User: The target is a phasin domain-containing protein from Nitrospira.

Target sequence: MAETGLSAATMIDQQVKELDAIATRTIQDFNTTLGTERMGQWKIRTVALLQQHAGQSAADELARKTPGMAFTNDLIEEFTDEVETYRSYLVTLAKRIRAAAPPAAG

Starting nanobody, numbered sequentially: EVQLVESGGGLVQPGRSLTLSCAASGFTVSDYWTGWYRQAPGKQRELVAAIAGGRILYADSVKGRFTISRDNAKNSIYLQMNSLRPEDTALYYCAAYVINPDSARLYWGQGTQVTVSS

In silico complex, binder last:
């Protein structure tokens, strides 16, 4: 393991920023078809990065996440529910990694 | 704390107009997607109008009759409803998609009732 927990948490923060950018663009363009395609590509990349930097268990957990159940026929709400599903996992994971990291020498 | 509070609903005759207002707090309305949904009795909630950045979307059933707008100074969103029809009868909700460090969520108000009846 060549990487510190802080480095993995920083990578996760960056993936959350990328997801937020995809969501913001999708909402502004009202193009959920393209937004969902971009989010799918982002998910594949993020699972791979988790595997490399945060461990196979974290990667598998994100990979298994499915879009939330749709209680509406509104494509925007379906899209934002999917974003929140992945985003909340990653934000929580980054916090957990930071809480488990040893104190920095300083 | 994000809050959305709708007002301006009421009972009106067909062909008349109403303006709905949504006062927002905890976020700046011009920074995020905001919109209006409605739910008629026995039906699913449906999007009526939305505004994000410089783009506006209307449901086909309201195009040409309804106008969404913002007032940034009052941090508020409006829905001007003209030529109201009985099928516009519904509970109308203000909504916003707000991104914070810990969450990216679609928020809702409590709703304001619009009843269009002779």
């Amino acid at each position: 393991m060549a990487e510190t927990g802080l480095s993995a948490a920083t990578m996760i923060d960056q993936q959350v920023k990328e997801l937020d950018a995809i969501a913001t663009r999708t909402i502004q363009d009202f193009n959920t078809t393209l937004g969902t395609e971009r989010m799918g590509q982002w998910k594949i990349r993020t699972v791979a990065l988790l595997q490399q930097h945060a461990g196979q268990s974290a990667a598998d957990e994100l990979a298994r996440k499915t879009p939330g159940m749709a209680f509406t026929n509104d494509l925007i709400e379906e899209f934002t529910d999917e974003v929140e599903t992945y985003r909340s996992y990653l934000v929580t994971l980054a916090k957990r990694i930071r809480a488990a990291a040893p104190p920095a020498a300083g | 704390e994000v809050q959305l509070v709708e007002s301006g609903g009421g009972l009106v005759q067909p062909g008349r107009s109403l303006t709905l207002s949504c006062a927002a707090s905890g976020f700046t309305v011009s920074d995020y997607w905001t919109g209006w949904y409605r739910q008629a009795p026995g039906k699913q909630r449906e999007l009526v109008a939305a505004i994000a950045g410089g783009r506006i979307l209307y449901a086909d059933s309201v195009k040409g009759r309804f106008t969404i707008s913002r007032d940034n100074a009052k941090n508020s969103i409006y829905l001007q409803m003209n030529s109201l029809r009985p099928e516009d009868t519904a509970l109308y909700y203000c909504a916003a998609y707000v991104i914070n460090p810990d969450s990216a969520r679609l928020y809702w108000g409590q709703g304001t009732q619009v009843t269009v009846s002779s």

All structures, and all effects on binding, are computed rather than measured.

What does Y97→F/S103→T in the binder's CDR3 do?

Reply: The pair is expected to help. F97 lies against target A23, I27 and T80, as the tyrosine does, and residue 103 only grazes target R87 either way. Binder A52 and R55 gain contacts with target F30 and D29, respectively. Dropping a hydroxyl may suit the mostly nonpolar patch, but neither substitution can be credited alone. This candidate becomes the parent.

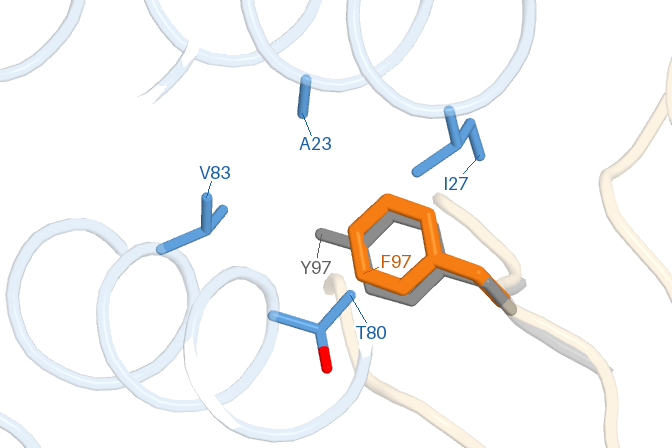
Y97→F beside target A23, I27, T80 and V83, with the old side chain gray, the new one orange and target residues blue. Dashes in these pictures mark polar contacts in a single prediction; some don't hold up in repeat predictions, and the text doesn't count them.

User: What about W33→E in CDR1?

Reply: It is predicted to be very harmful. W33 rests against target I27, F30 and I76, while the glutamate candidate cannot be placed reliably. A charge is probably costly among these hydrophobic residues. The parent stays.

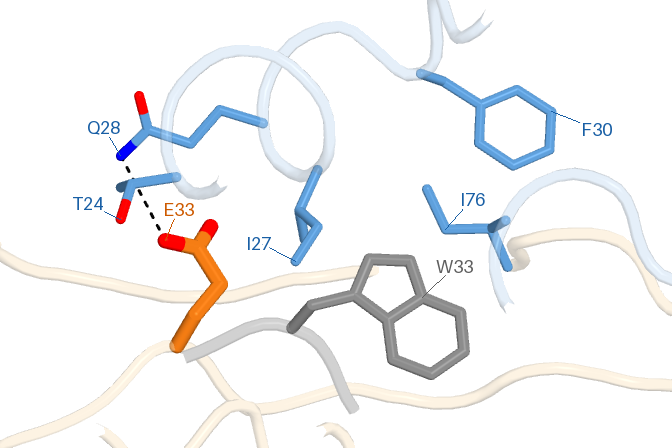
W33→E with target I27, F30 and I76.

User: And D102→Y in CDR3?

Reply: This is expected to hurt badly, so D102 stays. The aspartate forms a salt bridge with target K95, whereas tyrosine merely brushes target R87. Losing the charge pair seems to outweigh a new contact between binder Q44 and target T72.

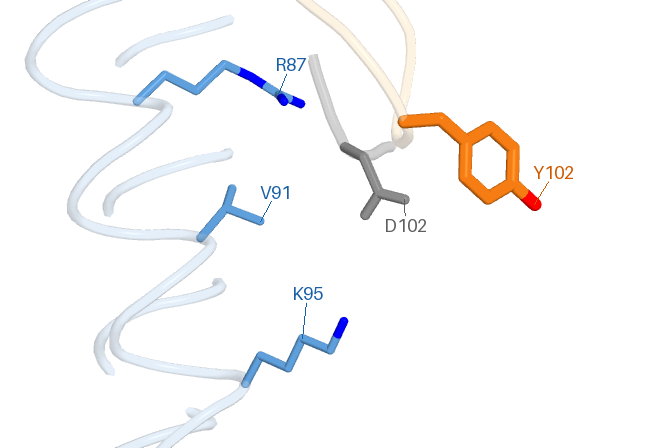
D102→Y with target R87, V91 and K95.

User: How does T103→Y fare?

Reply: It is predicted to be harmful. Threonine hardly reaches target R87, and Y103 hydrogen-bonds to it through the binder's backbone. That apparent gain does not explain the result. The parent keeps T103.

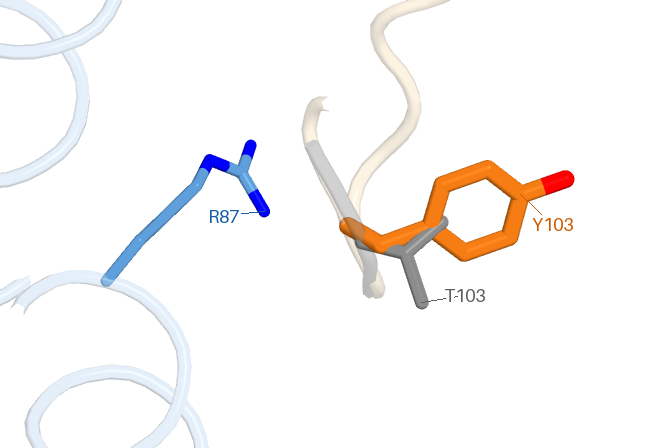
T103→Y beside target R87.

User: What happens with A52→Y/A104→S, in CDR2 and CDR3?

Reply: Together they are expected to hurt greatly, and neither is kept. In the parent, A52 touches target F30 and A104 touches target R87; the candidate has no dependable docked structure. Tyrosine may crowd its site, but its effect cannot be separated from the serine's.

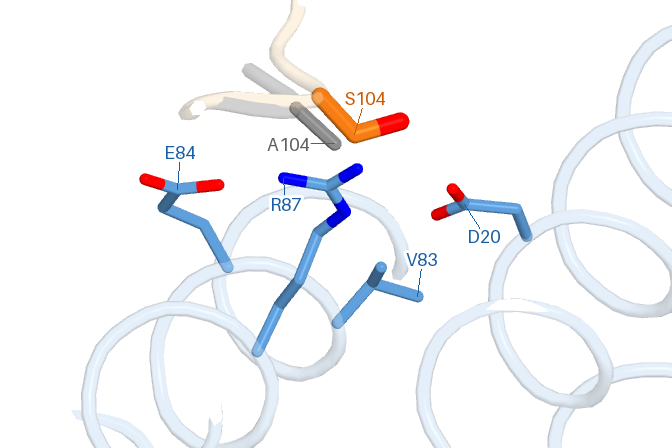
A104→S with target D20, V83, E84 and R87.

User: And R55→I/A104→Y, in the same loops?

Reply: This pair is predicted to be very harmful. The parent's R55 meets target D29 and its A104 meets target R87, but the candidate's placement is too uncertain to describe new contacts. Either the lost polarity at 55 or the added bulk at 104 could be responsible. The parent is unchanged.

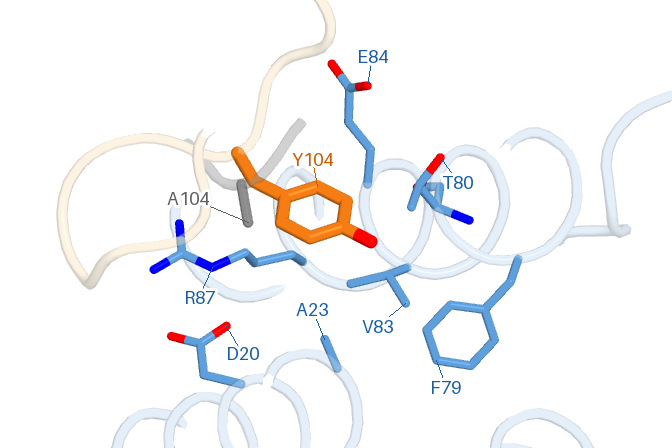
A104→Y with target T80, V83, E84 and R87.

User: What does R55→N do?

Reply: It is predicted to be helpful. Arginine lies against target D29 without a salt bridge. Asparagine instead hydrogen-bonds to the backbone of target Q28 and touches target F30. Its short amide plausibly has the reach and geometry for this spot, where a helix gives way to a loop. This candidate is the new parent.

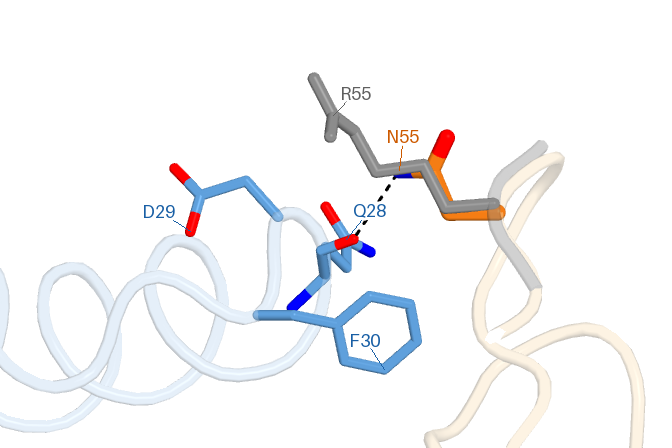
R55→N with target Q28, D29 and F30.

User: How about F97→W?

Reply: It is expected to hurt severely. Tryptophan retains phenylalanine's contacts with target I27 and T80 but trades target A23 for V83. The larger ring probably fits less well across the two helices, so the parent keeps F97.

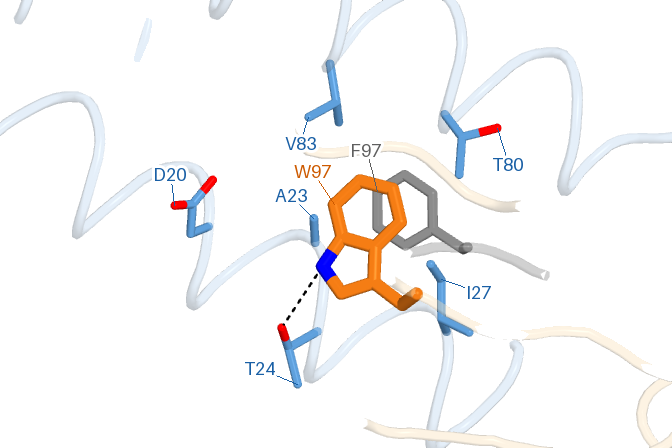
F97→W with target A23, I27, T80 and V83.

User: And L106→P in CDR3?

Reply: This is predicted to be highly harmful and is dropped. Leucine sits against target E77 and T80, while the proline candidate yields no trustworthy binding arrangement. Proline has less reach, lacks a backbone NH and restricts the chain, so it may both remove contacts and distort the loop.

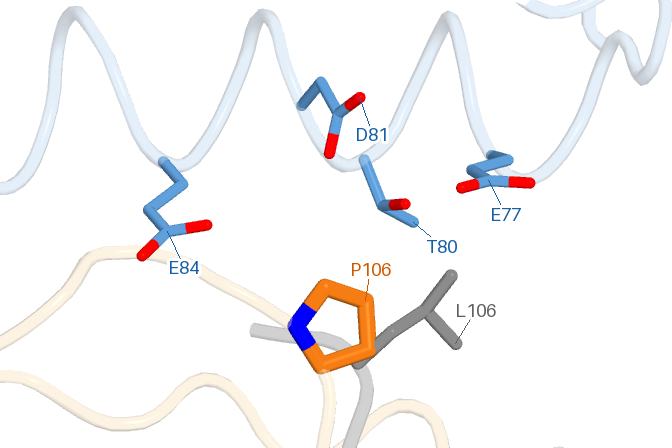
L106→P, overlaid on the parent's pose, with target E77, T80, D81 and E84.

User: What does A104→Y do by itself?

Reply: It is expected to hurt greatly. Alanine touches only target R87; tyrosine also reaches target V83 and E84 and hydrogen-bonds to the backbone of target T80. Binder I99 gains target A23 as well. However, binder W33 loses target I76, binder F97 loses target A23, and binder D102 loses its salt bridge to target K95. The ring seems to gain local contacts by displacing others, which may also bear on R55→I/A104→Y. A104 stays.

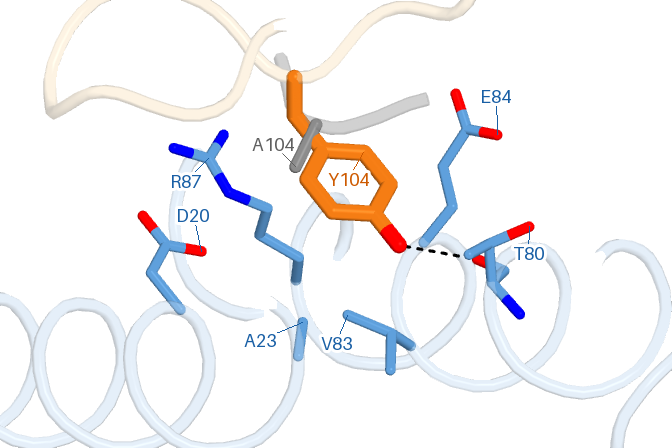
A104→Y with target A23, T80, V83, E84 and R87.

User: What about N55→K/A104→G?

Reply: The combination is predicted to be very harmful. K55 still touches target F30 but lacks asparagine's hydrogen bond to target Q28. G104 only skims target V83, E84 and R87, where alanine rests against R87. Either loss could matter, as could glycine's flexibility. Neither substitution carries forward.

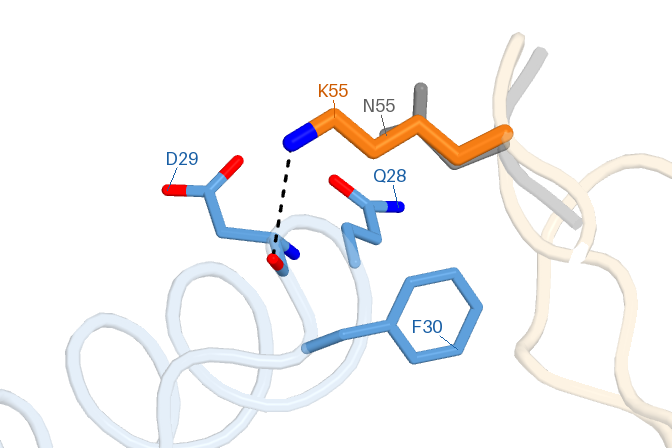
N55→K with target Q28, D29 and F30.

User: How does A50→M in CDR2 fare?

Reply: It is expected to hurt, so A50 remains. Both side chains contact target F30, but with methionine, binder L106 loses target T80. The longer side chain may nudge the binder out of position.

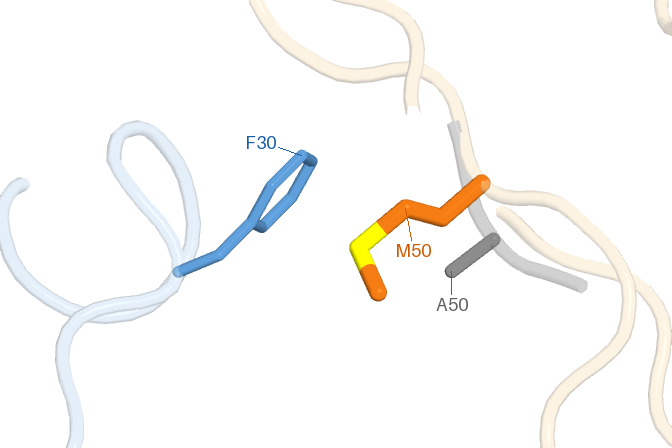
A50→M beside target F30.

User: And W33→M?

Reply: This one is expected to help, and it becomes the parent. Methionine touches the same target residues as tryptophan, I27, F30 and I76, although binder A52 loses a contact with target Q28. The contacts alone do not explain the gain; a flexible nonpolar chain may adapt to this patch better than a rigid ring.

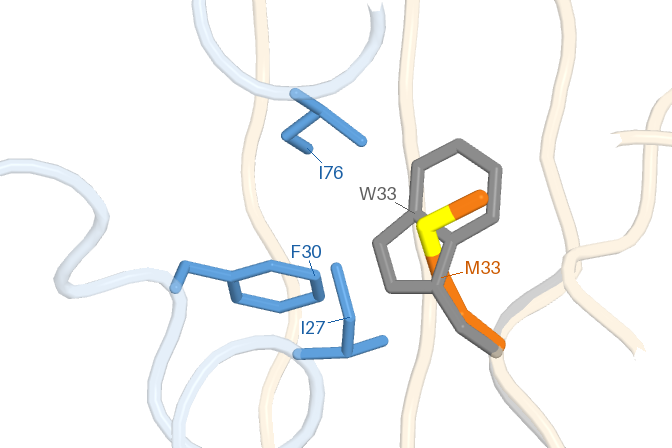
W33→M with target I27, F30 and I76.

User: What does I99→V in CDR3 do?

Reply: It is predicted to be harmful. Both residues touch target D20, and binder Q44 and A52 pick up target T72 and Q28, respectively. However, the salt bridge from binder D102 to target K95 disappears, suggesting that isoleucine helps position the loop. The parent keeps I99.

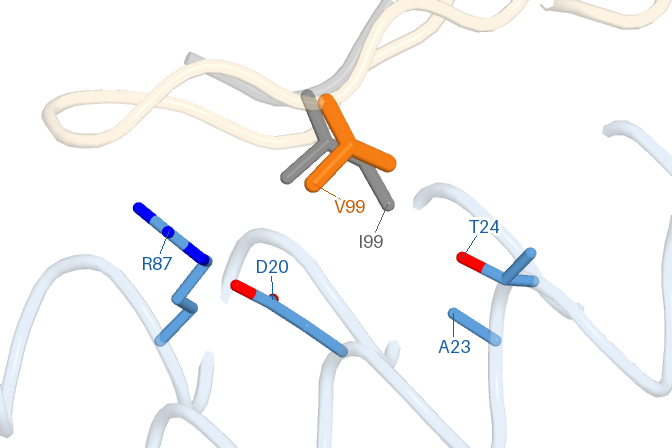
I99→V with target D20, A23, T24 and R87.

User: How about F97→N/T103→E?

Reply: The pair is expected to hurt badly and is set aside. The parent's F97 covers target A23, I27 and T80, and its T103 grazes target R87; the candidate has no reliable placement. Losing the nonpolar ring is a plausible cause, though the glutamate may contribute.

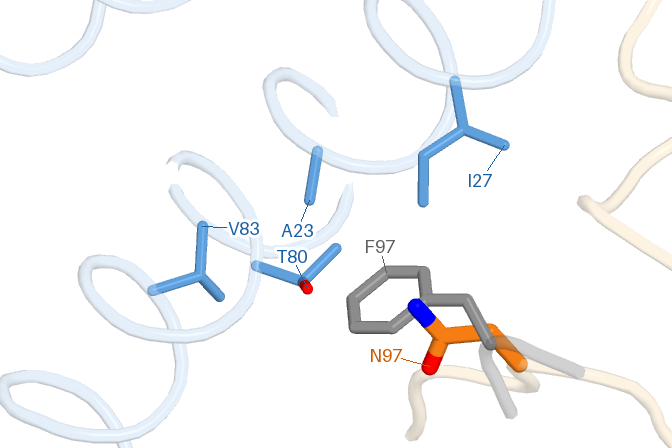
F97→N with target A23, I27, T80 and V83.

User: And A52→G/I99→R?

Reply: This is predicted to be very harmful, so the parent stands. Its A52 touches target F30 and its I99 touches target D20. Arginine could in principle pair with that aspartate, but the modelled complex is too uncertain to show this, and neither substitution can be blamed alone.

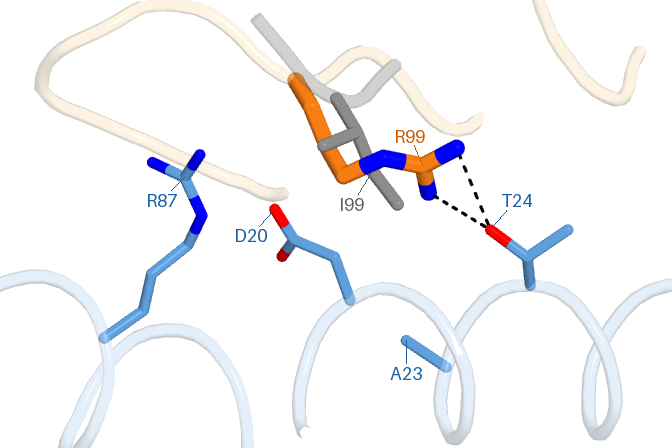
I99→R with target D20, A23, T24 and R87.

User: Which candidate is best overall?

Reply: The one carrying W33→M/R55→N/Y97→F/S103→T, which is predicted to bind far better than the starting nanobody.

Its sequence: EVQLVESGGGLVQPGRSLTLSCAASGFTVSDYMTGWYRQAPGKQRELVAAIAGGNILYADSVKGRFTISRDNAKNSIYLQMNSLRPEDTALYYCAAFVINPDTARLYWGQGTQVTVSS

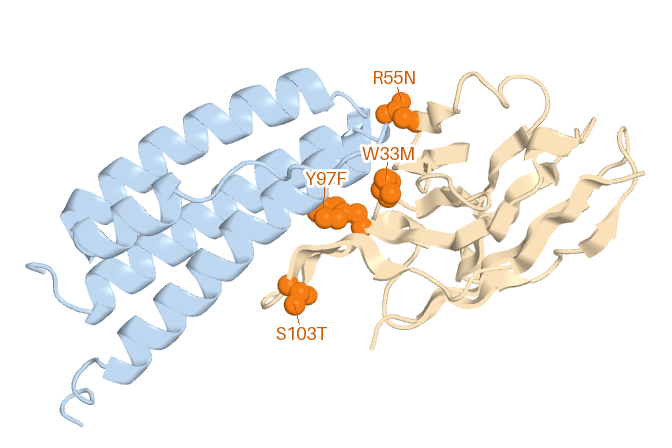
The whole final complex, with the target pale blue, the binder pale orange and the side chains that differ from the start as orange spheres.

User: What does this target want from a binder?

Reply: The predictions favor nonpolar side chains of the appropriate size around target I27 and F30. On the binder, that means methionine at 33 and phenylalanine at 97, with A50, A52 and L57 also meeting target F30. At 55, they favor a short amide that can hydrogen-bond to the backbone of target Q28.

In CDR3, they favor aspartate at 102 to pair with target K95, isoleucine at 99 against target D20, alanine at 104 beside target R87, and leucine at 106 against target E77 and T80. The backbones of binder N100 and P101 also hydrogen-bond to target R87. In the framework, Y37 hydrogen-bonds to target D74 and Q44 to the backbone of target F71, while R45 forms a salt bridge with target E77, though no candidate varies these positions.

The predictions argue against a negative charge at 33, proline at 106, extra bulk at 50, 97 or 104, and tyrosine at 102 or 103. Added contacts are not enough: every candidate seen to gain some while losing the salt bridge to target K95 is predicted to bind worse.